Q: The target is an Acinetobacter 4'-phosphopantetheinyl transferase domain-containing protein: MKIFVHYLCLEKLLNTESSTNKKVLTKIEKKNIQNQRNFYLKEFLHTDKPINITEDRYGKPYAIDYPHLCFNQSHSQSFYALVYNKQNVHVGVDIEDFSRSIHMDALAKRYFHIEEVRKWEEMGKSKKIWLKIWTIKEAVLKAHGLGIRLSLKTLNTNIDDKTNMGIVRHEQLGRFRYQCFDMKSSMMTIAYQDLGMDAEIFFK

The starting nanobody, numbered sequentially like the target, is: QVQLQESGGGLVQAGGSLRLSCAASGSNISNEAVGWYRQAPGKQREFVAISSTGFTGYAGSVKGRFTISRDNAKNTVYLQMNSLEPEDTAVYYCNVGLGDEPYWGQGTQVTVSA

Folding the sequences together gives this model.
């Protein structure tokens, strides 16, 4: 089974020079992202027609006319990622810049499983480990599509400093596979439904 | 249509190094995403490294040991593999992110002995 990836500098998508340091995108910038996403999806679907994208009851976008198309996107201050497939495999992606200033202790106390906090502390409170935990959790939630209300504390990624891929299990989510990528300036994690094997991840 | 040819594989001891080459013909790849992938016996093909305009990326298992680079004048992408481990034993493939489906050539065999 194949998952396709676009990974780009966000600046090139936004067609702007000065505002990419801000977390908040303008209405025009959001439109530019949507247009580029739809361009990639139309190219993949071999269609010139507009893609009718709406949200499910949990807020996850989907293409009404293409039920086997699964996709998800993420952006940081610097980068944009889009993941997709036509094999009806639920997929999620999360990216975080290594340069991002993060209140790691406060967010870990609030959102990490107790075992994740313990392991993170044993490894010297490494920012890289923190970002692995965070991006795995976010990518899995996005792949599942619950949108809201799962406490991240109940999700244990069970990673260490050498873990770059694996399986996450949760009673309410089921089973998901993930892979972490070091993209020089960012951590990117892709998560997808566990169908008994690892996906082939192919960059476009 | 772009045609890609992998070379530079071989037998090497653990801790050793190899440099793989991916030579393109039929089209210029200067502005294309070019990736290295590998397949060990009985396993699925897996991502290793990507070179694209403005960035490089690595699977976490090879980061710090492998380096992707390109020579646009030669229309060629390289994979420098250092500190090789027996788990790196695989057929290595390169691919360009054109079209709907990856086209896989013969690849180049890398064998890392203990």
């Amino acid at each position: 089974m194949k998952i396709f990836v676009h990974y780009l500098c966000l600046e090139k998508l936004l067609n702007t020079e000065s505002s990419t340091n801000k977390k908040v995108l303008t209405k025009i910038e959001k439109k530019n992202i949507q247009n580029q996403r739809n361009f990639y999806l139309k190219e993949f679907l071999h269609t010139d027609k507009p893609i009718n994208i709406t949200e499910d009851r949990y807020g996850k976008p989907y293409a009404i006319d293409y039920p086997h198309l699964c996709f998800n996107q993420s952006h940081s201050q610097s980068f944009y990622a889009l993941v997709y497939n036509k094999q009806n495999v639920h997929v999620g992606v999360d990216i975080e810049d290594f340069s991002r200033s993060i209140h790691m202790d406060a967010l870990a106390k609030r959102y990490f499983h107790i075992e994740e906090v313990r392991k993170w502390e044993e490894m010297g409170k490494s920012k890289k480990i923190w970002l692995k935990i965070w991006t795995i959790k976010e990518a899995v939630l996005k792949a599942h599509g619950l949108g809201i209300r799962l406490s991240l504390k109940t999700l244990n990624t069970n990673i260490d400093d050498k873990t770059n891929m694996g399986i996450v299990r949760h009673e309410q989510l089921g089973r998901f596979r993930y892979q972490c990528f070091d993209m020089k300036s960012s951590m990117m994690t892709i998560a997808y439904q566990d169908l008994g094997m690892d996906a082939e991840i192919f960059f476009k | 249509q772009v045609q890609l040819q992998e070379s530079g594989g071989g037998l090497v001891q653990a801790g050793g190094s190899l440099r793989l080459s991916c030579a393109a013909s039929g089209s210029n790849i200067s502005n294309e995403a070019v990736g290295w992938y590998r397949q060990a016996p009985g396993k699925q093909r897996e991502f290793v490294a990507i070179s694209s305009t403005g960035f490089t990326g690595y699977a976490g298992s090879v980061k710090g040991r492998f380096t992707i680079s390109r020579d646009n004048a030669k229309n060629t992408v390289y994979l420098q593999m250092n500190s090789l481990e027996p788990e790196d034993t695989a057929v290595y493939y390169c691919n360009v992110g054109l079209g709907d489906e990856p086209y896989w050539g013969q690849g180049t065999q890398v064998t890392v002995s203990a």

A: All structures and binding outcomes here are computed predictions, not assay measurements.

Q: Does mutating the nanobody's phenylalanine 55 to leucine, asparagine 95 to valine and glycine 97 to phenylalanine weaken or strengthen binding?

A: It greatly weakens predicted binding. Phe55 in CDR2 originally packs against the target's Tyr7 and Met183, while both CDR3 residues only graze the target's C-terminal end. The candidate has no reliable pose, and no single mutation can be blamed.

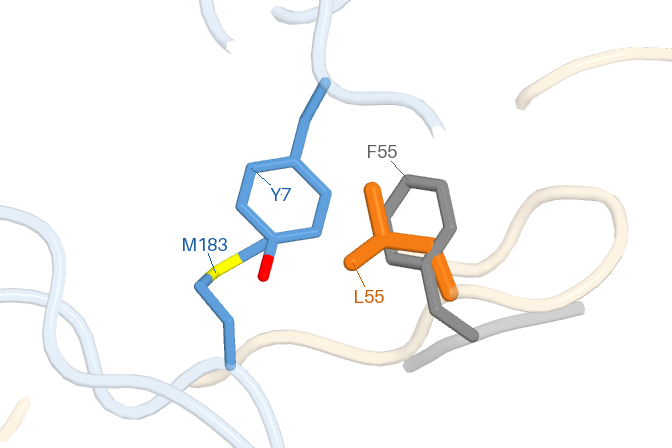
Phenylalanine 55 to leucine, overlaid on the earlier pose, with the old side chain gray, the new orange, and target Tyr7 and Met183 blue. Each close-up shows one of several predicted models, with close polar atoms joined by dashes; the description keeps to bonds found in a majority of the models.

Q: Is a candidate with alanine 33 to serine, serine 52 to phenylalanine and glycine 97 to phenylalanine worse than the starting design?

A: No, it is predicted to be far better, and becomes the parent for further mutations. Position 52 in CDR2 goes from no stable contact to packing against the target's Tyr7 and Met183. Phe97 now lies against target Phe4, Phe202 and Lys204, while position 33 in CDR1 still just brushes Lys204. The framework's Arg45 gains a salt bridge to target Glu200, though Glu101 loses one to target Lys2. Burying hydrophobic surface under two new rings plausibly helps, but the three mutations share the credit.

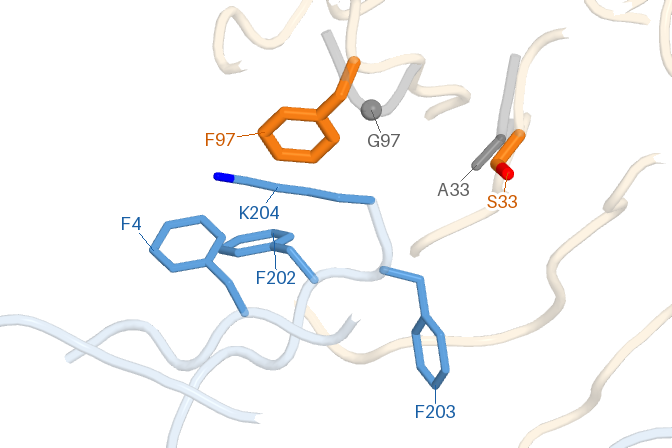
Glycine 97 to phenylalanine and alanine 33 to serine, with target Phe4, Phe202, Phe203 and Lys204.

Q: Claim: glycine 99 to asparagine makes a better binder than the parent. Agree or disagree?

A: Disagree; predicted binding is far worse, with no dependable pose. Gly99 in CDR3 only skims the target's Glu43, which does not explain the loss.

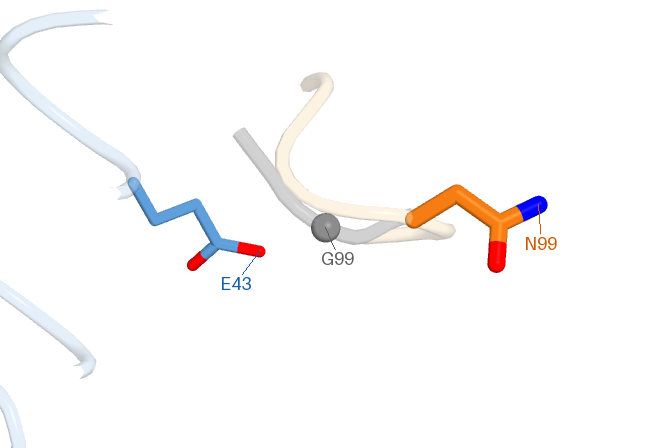
Glycine 99 to asparagine, overlaid on the parent's pose, with target Glu43.

Q: So if I introduce threonine 53 to serine, does binding go down?

A: Yes, predicted binding drops. Without its methyl group, this CDR2 residue loses a faint contact with the target's Lys12. The binder's Arg45 also loses a backbone hydrogen bond to target Glu200, so the effect may be indirect.

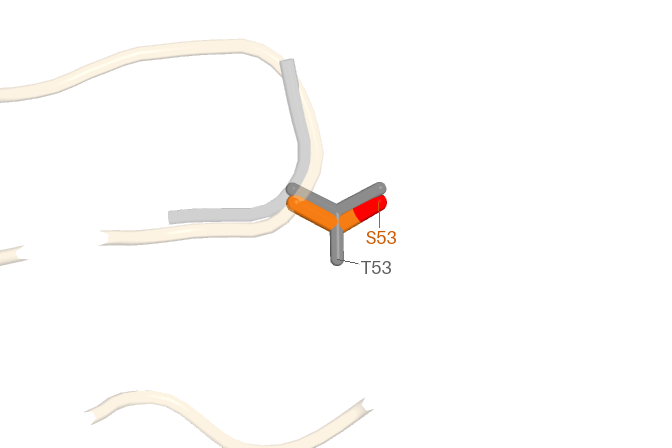
Threonine 53 to serine, with no target residue close enough to draw.

Q: Does glycine-neighboring CDR1 position 32 give tighter binding with the mutation glutamate 32 to alanine?

A: No, modelled binding is much weaker. Neither side chain makes a lasting target contact. Arg45 again loses its backbone hydrogen bond, but the contacts hardly account for so large a drop.

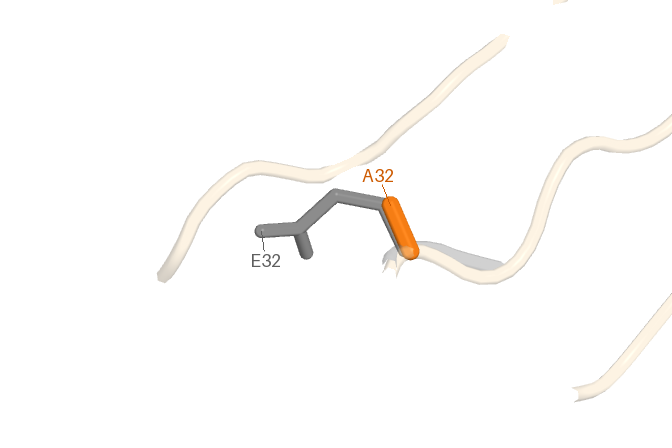
Glutamate 32 to alanine, with no target residue close enough to draw.

Q: Does phenylalanine 97 to serine weaken or strengthen binding?

A: It sharply weakens predicted binding, leaving no reliable pose. A small polar side chain presumably cannot replace the ring's packing against the target's Phe4, Phe202 and Lys204.

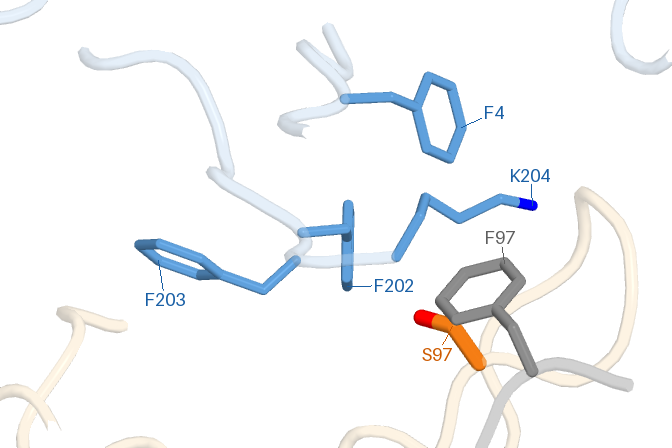
Phenylalanine 97 to serine, with target Phe4, Phe202, Phe203 and Lys204.

Q: Is the phenylalanine 55 to glycine candidate worse than the parent?

A: No, it is predicted to be better, and becomes the new parent. Phe55 rests on the target's Tyr7, Cys9 and Lys184, whereas glycine only grazes Lys184. However, the binder's Phe52 now also reaches target Phe79. Removing one ring may let its neighbor settle more fully.

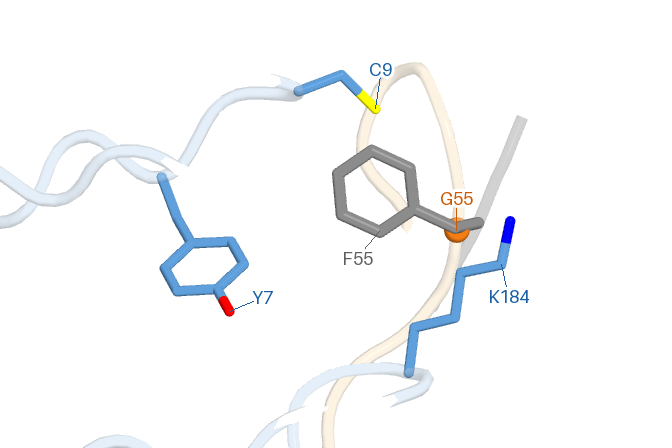
Phenylalanine 55 to glycine, with target Tyr7, Cys9 and Lys184.

Q: Claim: asparagine 95 to valine alone improves on this parent. Agree or disagree?

A: Disagree; it is predicted to bind far worse, with no trustworthy pose. Asn95 has only marginal contact with the target's Phe203, so contacts offer little explanation. It may help support CDR3's shape.

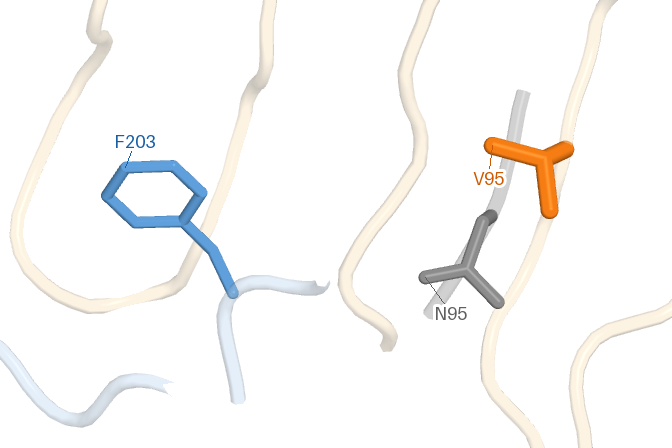
Asparagine 95 to valine, with target Phe203.

Q: If I introduce phenylalanine 52 to asparagine, does binding go down?

A: Yes, computed binding falls steeply and the pose becomes uncertain. The parent's ring sits against the target's Tyr7, Phe79 and Met183, a largely nonpolar patch that probably suits a small amide poorly.

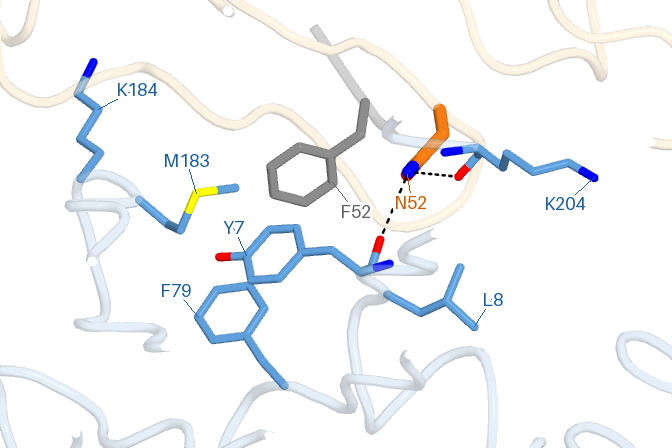
Phenylalanine 52 to asparagine, with target residues including Tyr7, Phe79 and Met183.

Q: With phenylalanine 52 to isoleucine, threonine 53 to isoleucine and phenylalanine 97 to histidine, is binding tighter?

A: No, it is predicted to be weaker. Ile52 keeps the target's Tyr7 and adds Leu8, but loses Phe79 and Met183. Ile53 merely brushes target Cys9 and Lys12. His97 keeps target Lys204 but loses Phe4, Phe202 and Phe203. Reduced aromatic packing at both sites is a likely cause.

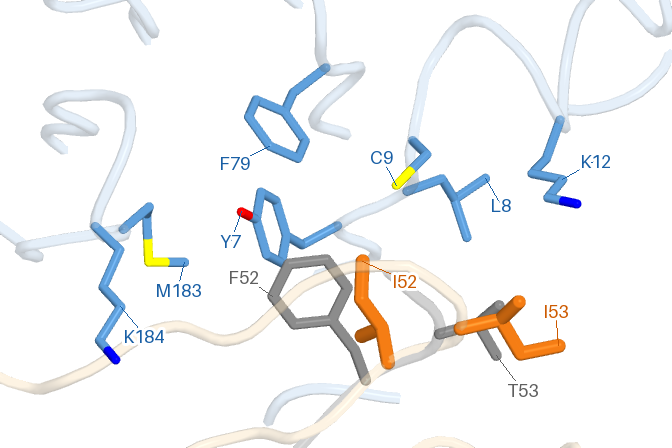
Phenylalanine 52 and threonine 53 to isoleucine, with target residues including Tyr7, Leu8, Phe79 and Met183.

Q: Do glycine 57 to leucine, tyrosine 58 to phenylalanine and glycine 99 to serine weaken or strengthen binding?

A: Together they greatly weaken predicted binding, and no convincing pose emerges. In the parent's CDR2, Gly57 lies beside the target's Asp182 to Lys184, and Tyr58 bonds backbone to backbone with Asp182. Leucine might crowd that pairing, though its effect is not isolated.

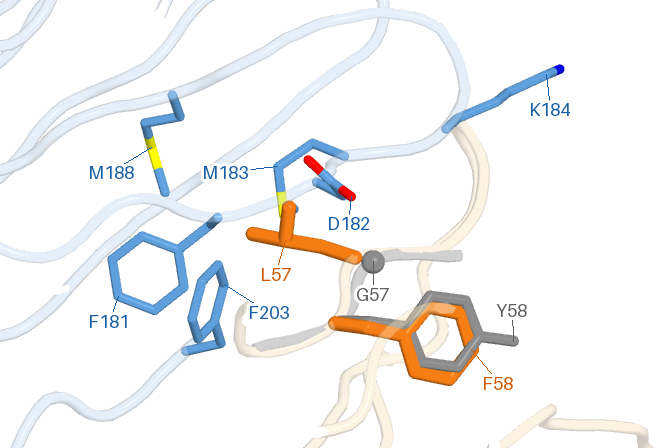
Glycine 57 to leucine and tyrosine 58 to phenylalanine, overlaid on the parent's pose, with target residues including Asp182, Met183 and Lys184.

Q: Is a candidate with serine 33 to glycine, phenylalanine 52 to tyrosine and phenylalanine 97 to leucine worse than the parent?

A: Yes, far worse in the prediction, with no settled pose. Ser33 has little contact to lose, but position 52 brings a hydroxyl to a nonpolar patch and position 97 loses its ring. Any of the three could contribute.

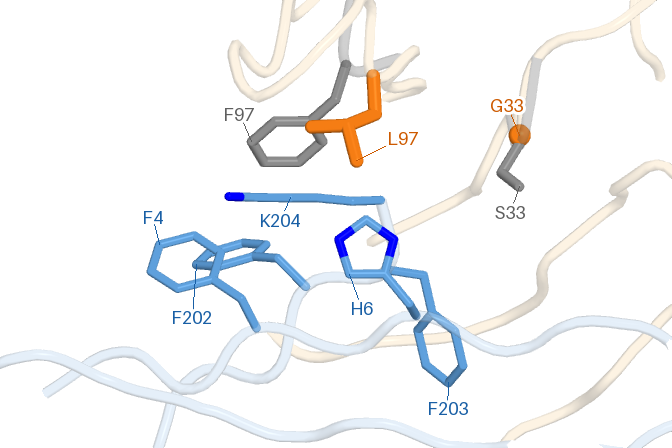
Phenylalanine 97 to leucine and serine 33 to glycine, overlaid on the parent's pose, with target residues including Phe4, Phe202 and Lys204.

Q: Claim: alanine 59 to tyrosine, phenylalanine 97 to isoleucine and aspartate 100 to histidine make a better binder. Agree or disagree?

A: Disagree; predicted binding is far worse. Tyr59 in CDR2 gains packing on the target's Asn164 and Met165, and His100 in CDR3 hydrogen-bonds to target Tyr84. But Asp100's salt bridge to target Lys204 and hydrogen bond to His46 disappear, and Ile97 misses target Phe4 and Phe203. The new contacts apparently do not compensate.

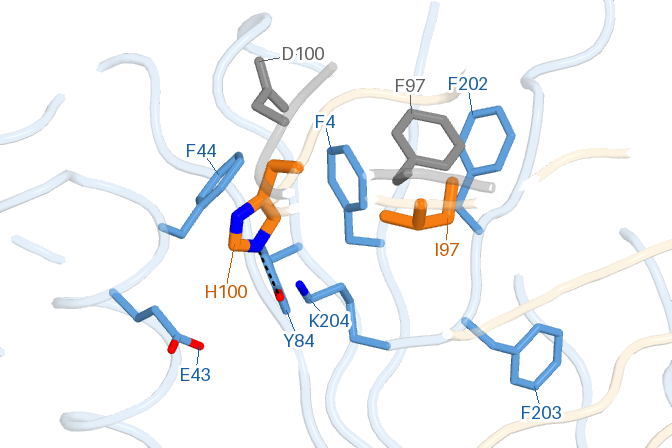
Aspartate 100 to histidine and phenylalanine 97 to isoleucine, the parent overlaid on the new pose, with target residues including Phe4, Tyr84 and Lys204.

Q: So if I introduce phenylalanine 97 to glutamine, does binding go down?

A: Yes, predicted binding drops heavily, without a reliable pose. Glutamine is longer than serine but also polar, suggesting that reach alone cannot satisfy the target's cluster of phenylalanines.

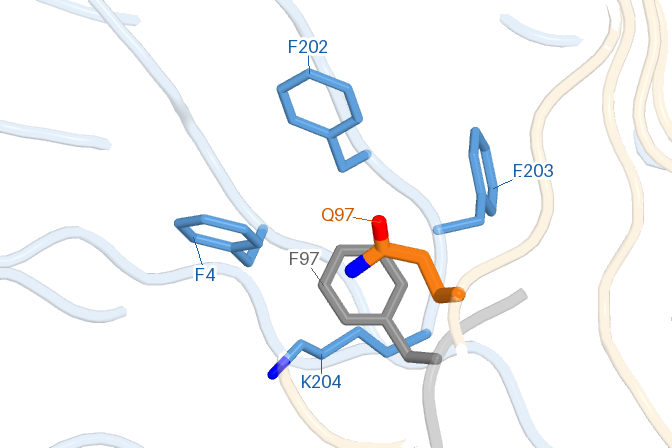
Phenylalanine 97 to glutamine, with target Phe4, Phe202, Phe203 and Lys204.

Q: With tyrosine 58 to glycine, phenylalanine 97 to valine and glycine 99 to leucine, is binding tighter?

A: No, modelled binding is much weaker, and the pose shifts. Position 58 loses its backbone bond to the target's Asp182, Val97 loses target Phe203, and Leu99 finds no stable contact. The framework's Tyr37 also lets go of target Phe202 and Phe203, so the damage seems to spread beyond the mutated sites.

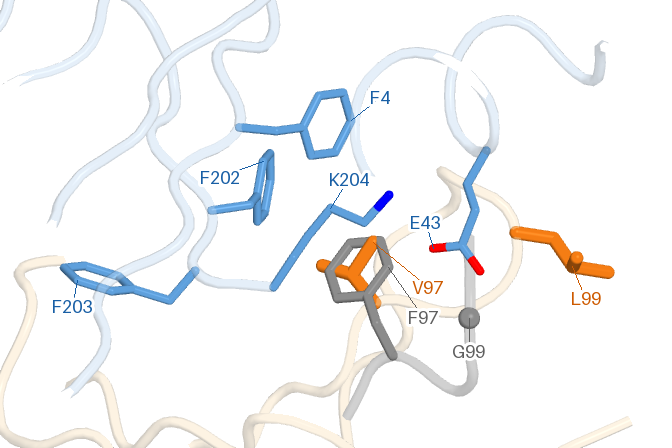
Phenylalanine 97 to valine and glycine 99 to leucine, with target Phe4, Glu43 and Phe202 to Lys204.

Q: On the present parent, which carries Gly55, does glycine 99 to asparagine weaken or strengthen binding?

A: Neither; predicted binding is about steady, and the parent stays. Asn99 skims the target's Glu43 as glycine does, while the binder's Asp100 leaves target Phe44 and His46 for the like-charged Glu43. The contacts do not explain why this mutation is so costly on the earlier parent.

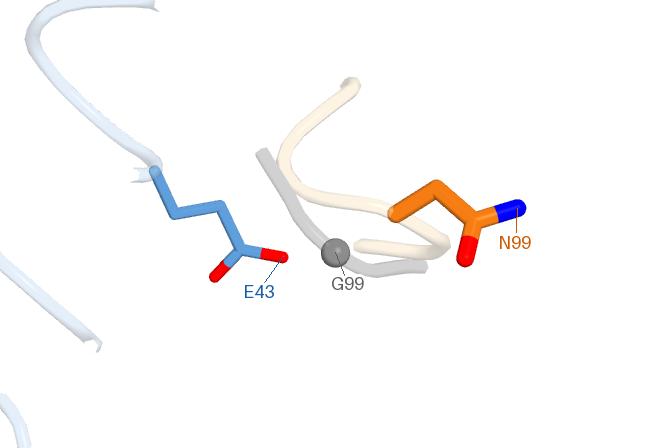
Glycine 99 to asparagine, with target Glu43.

Q: Is a candidate with serine 33 to tyrosine, phenylalanine 97 to tyrosine and glycine 99 to aspartate worse than the parent?

A: Yes, it is predicted to be far worse. Tyr33 gains packing and a hydrogen bond with the target's Tyr7, but Tyr97 keeps only target Lys204, and Asp99 makes no lasting contact. The binder's Phe52 also loses target Phe79. Lost aromatic packing may outweigh the gains.

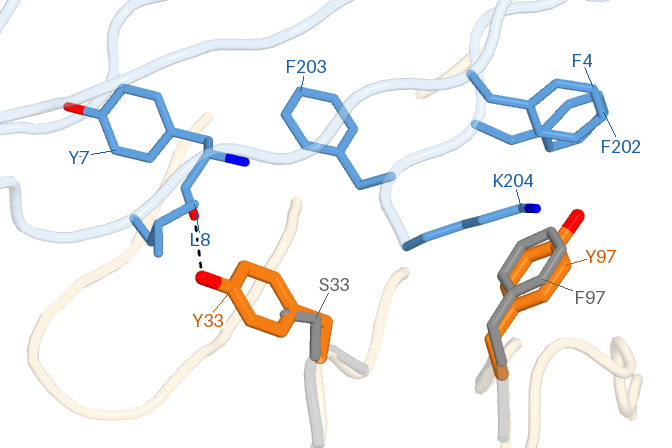
Phenylalanine 97 and serine 33 to tyrosine, with target residues including Phe4, Tyr7, Phe202 and Lys204.

Q: Which design is best overall?

A: The one carrying alanine 33 to serine, serine 52 to phenylalanine, phenylalanine 55 to glycine and glycine 97 to phenylalanine. It is predicted to bind far better than the start, with a confidently modelled interface: QVQLQESGGGLVQAGGSLRLSCAASGSNISNESVGWYRQAPGKQREFVAISFTGGTGYAGSVKGRFTISRDNAKNTVYLQMNSLEPEDTAVYYCNVFLGDEPYWGQGTQVTVSA

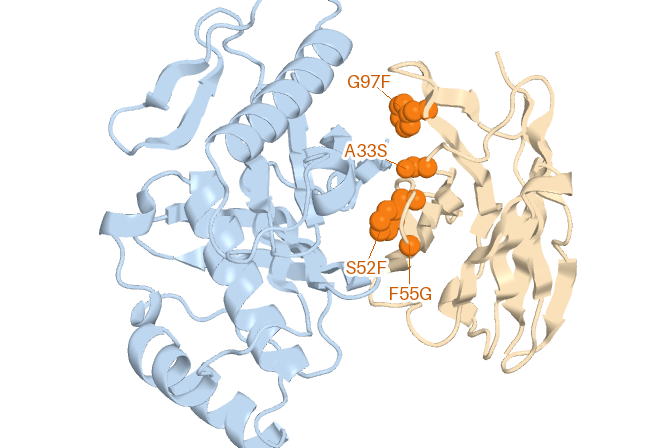
The final complex, target pale blue and binder pale orange, with side chains that differ from the start as orange spheres.

Q: What does this target want from a binder?

A: The predictions favor two phenylalanine anchors: binder position 52 against the target's Tyr7, Phe79 and Met183, and position 97 against its Phe4 and Phe202 to Lys204. The framework's Tyr37, Phe47 and Trp104 add aromatic packing around target Phe181, Phe202 and Phe203.

Polar contacts border this surface. The binder's CDR2 backbone bonds to target Asp182 and Lys184, its Arg45 pairs with target Glu200, and its Asp100 with target Lys204 and His46.

The predictions also favor glycine over phenylalanine at binder position 55, and keeping Glu32, Thr53 and Asn95 despite their scant contacts. They argue against small or polar replacements at either anchor. Aliphatic and other aromatic replacements also fare worse there, though they appear only alongside other mutations.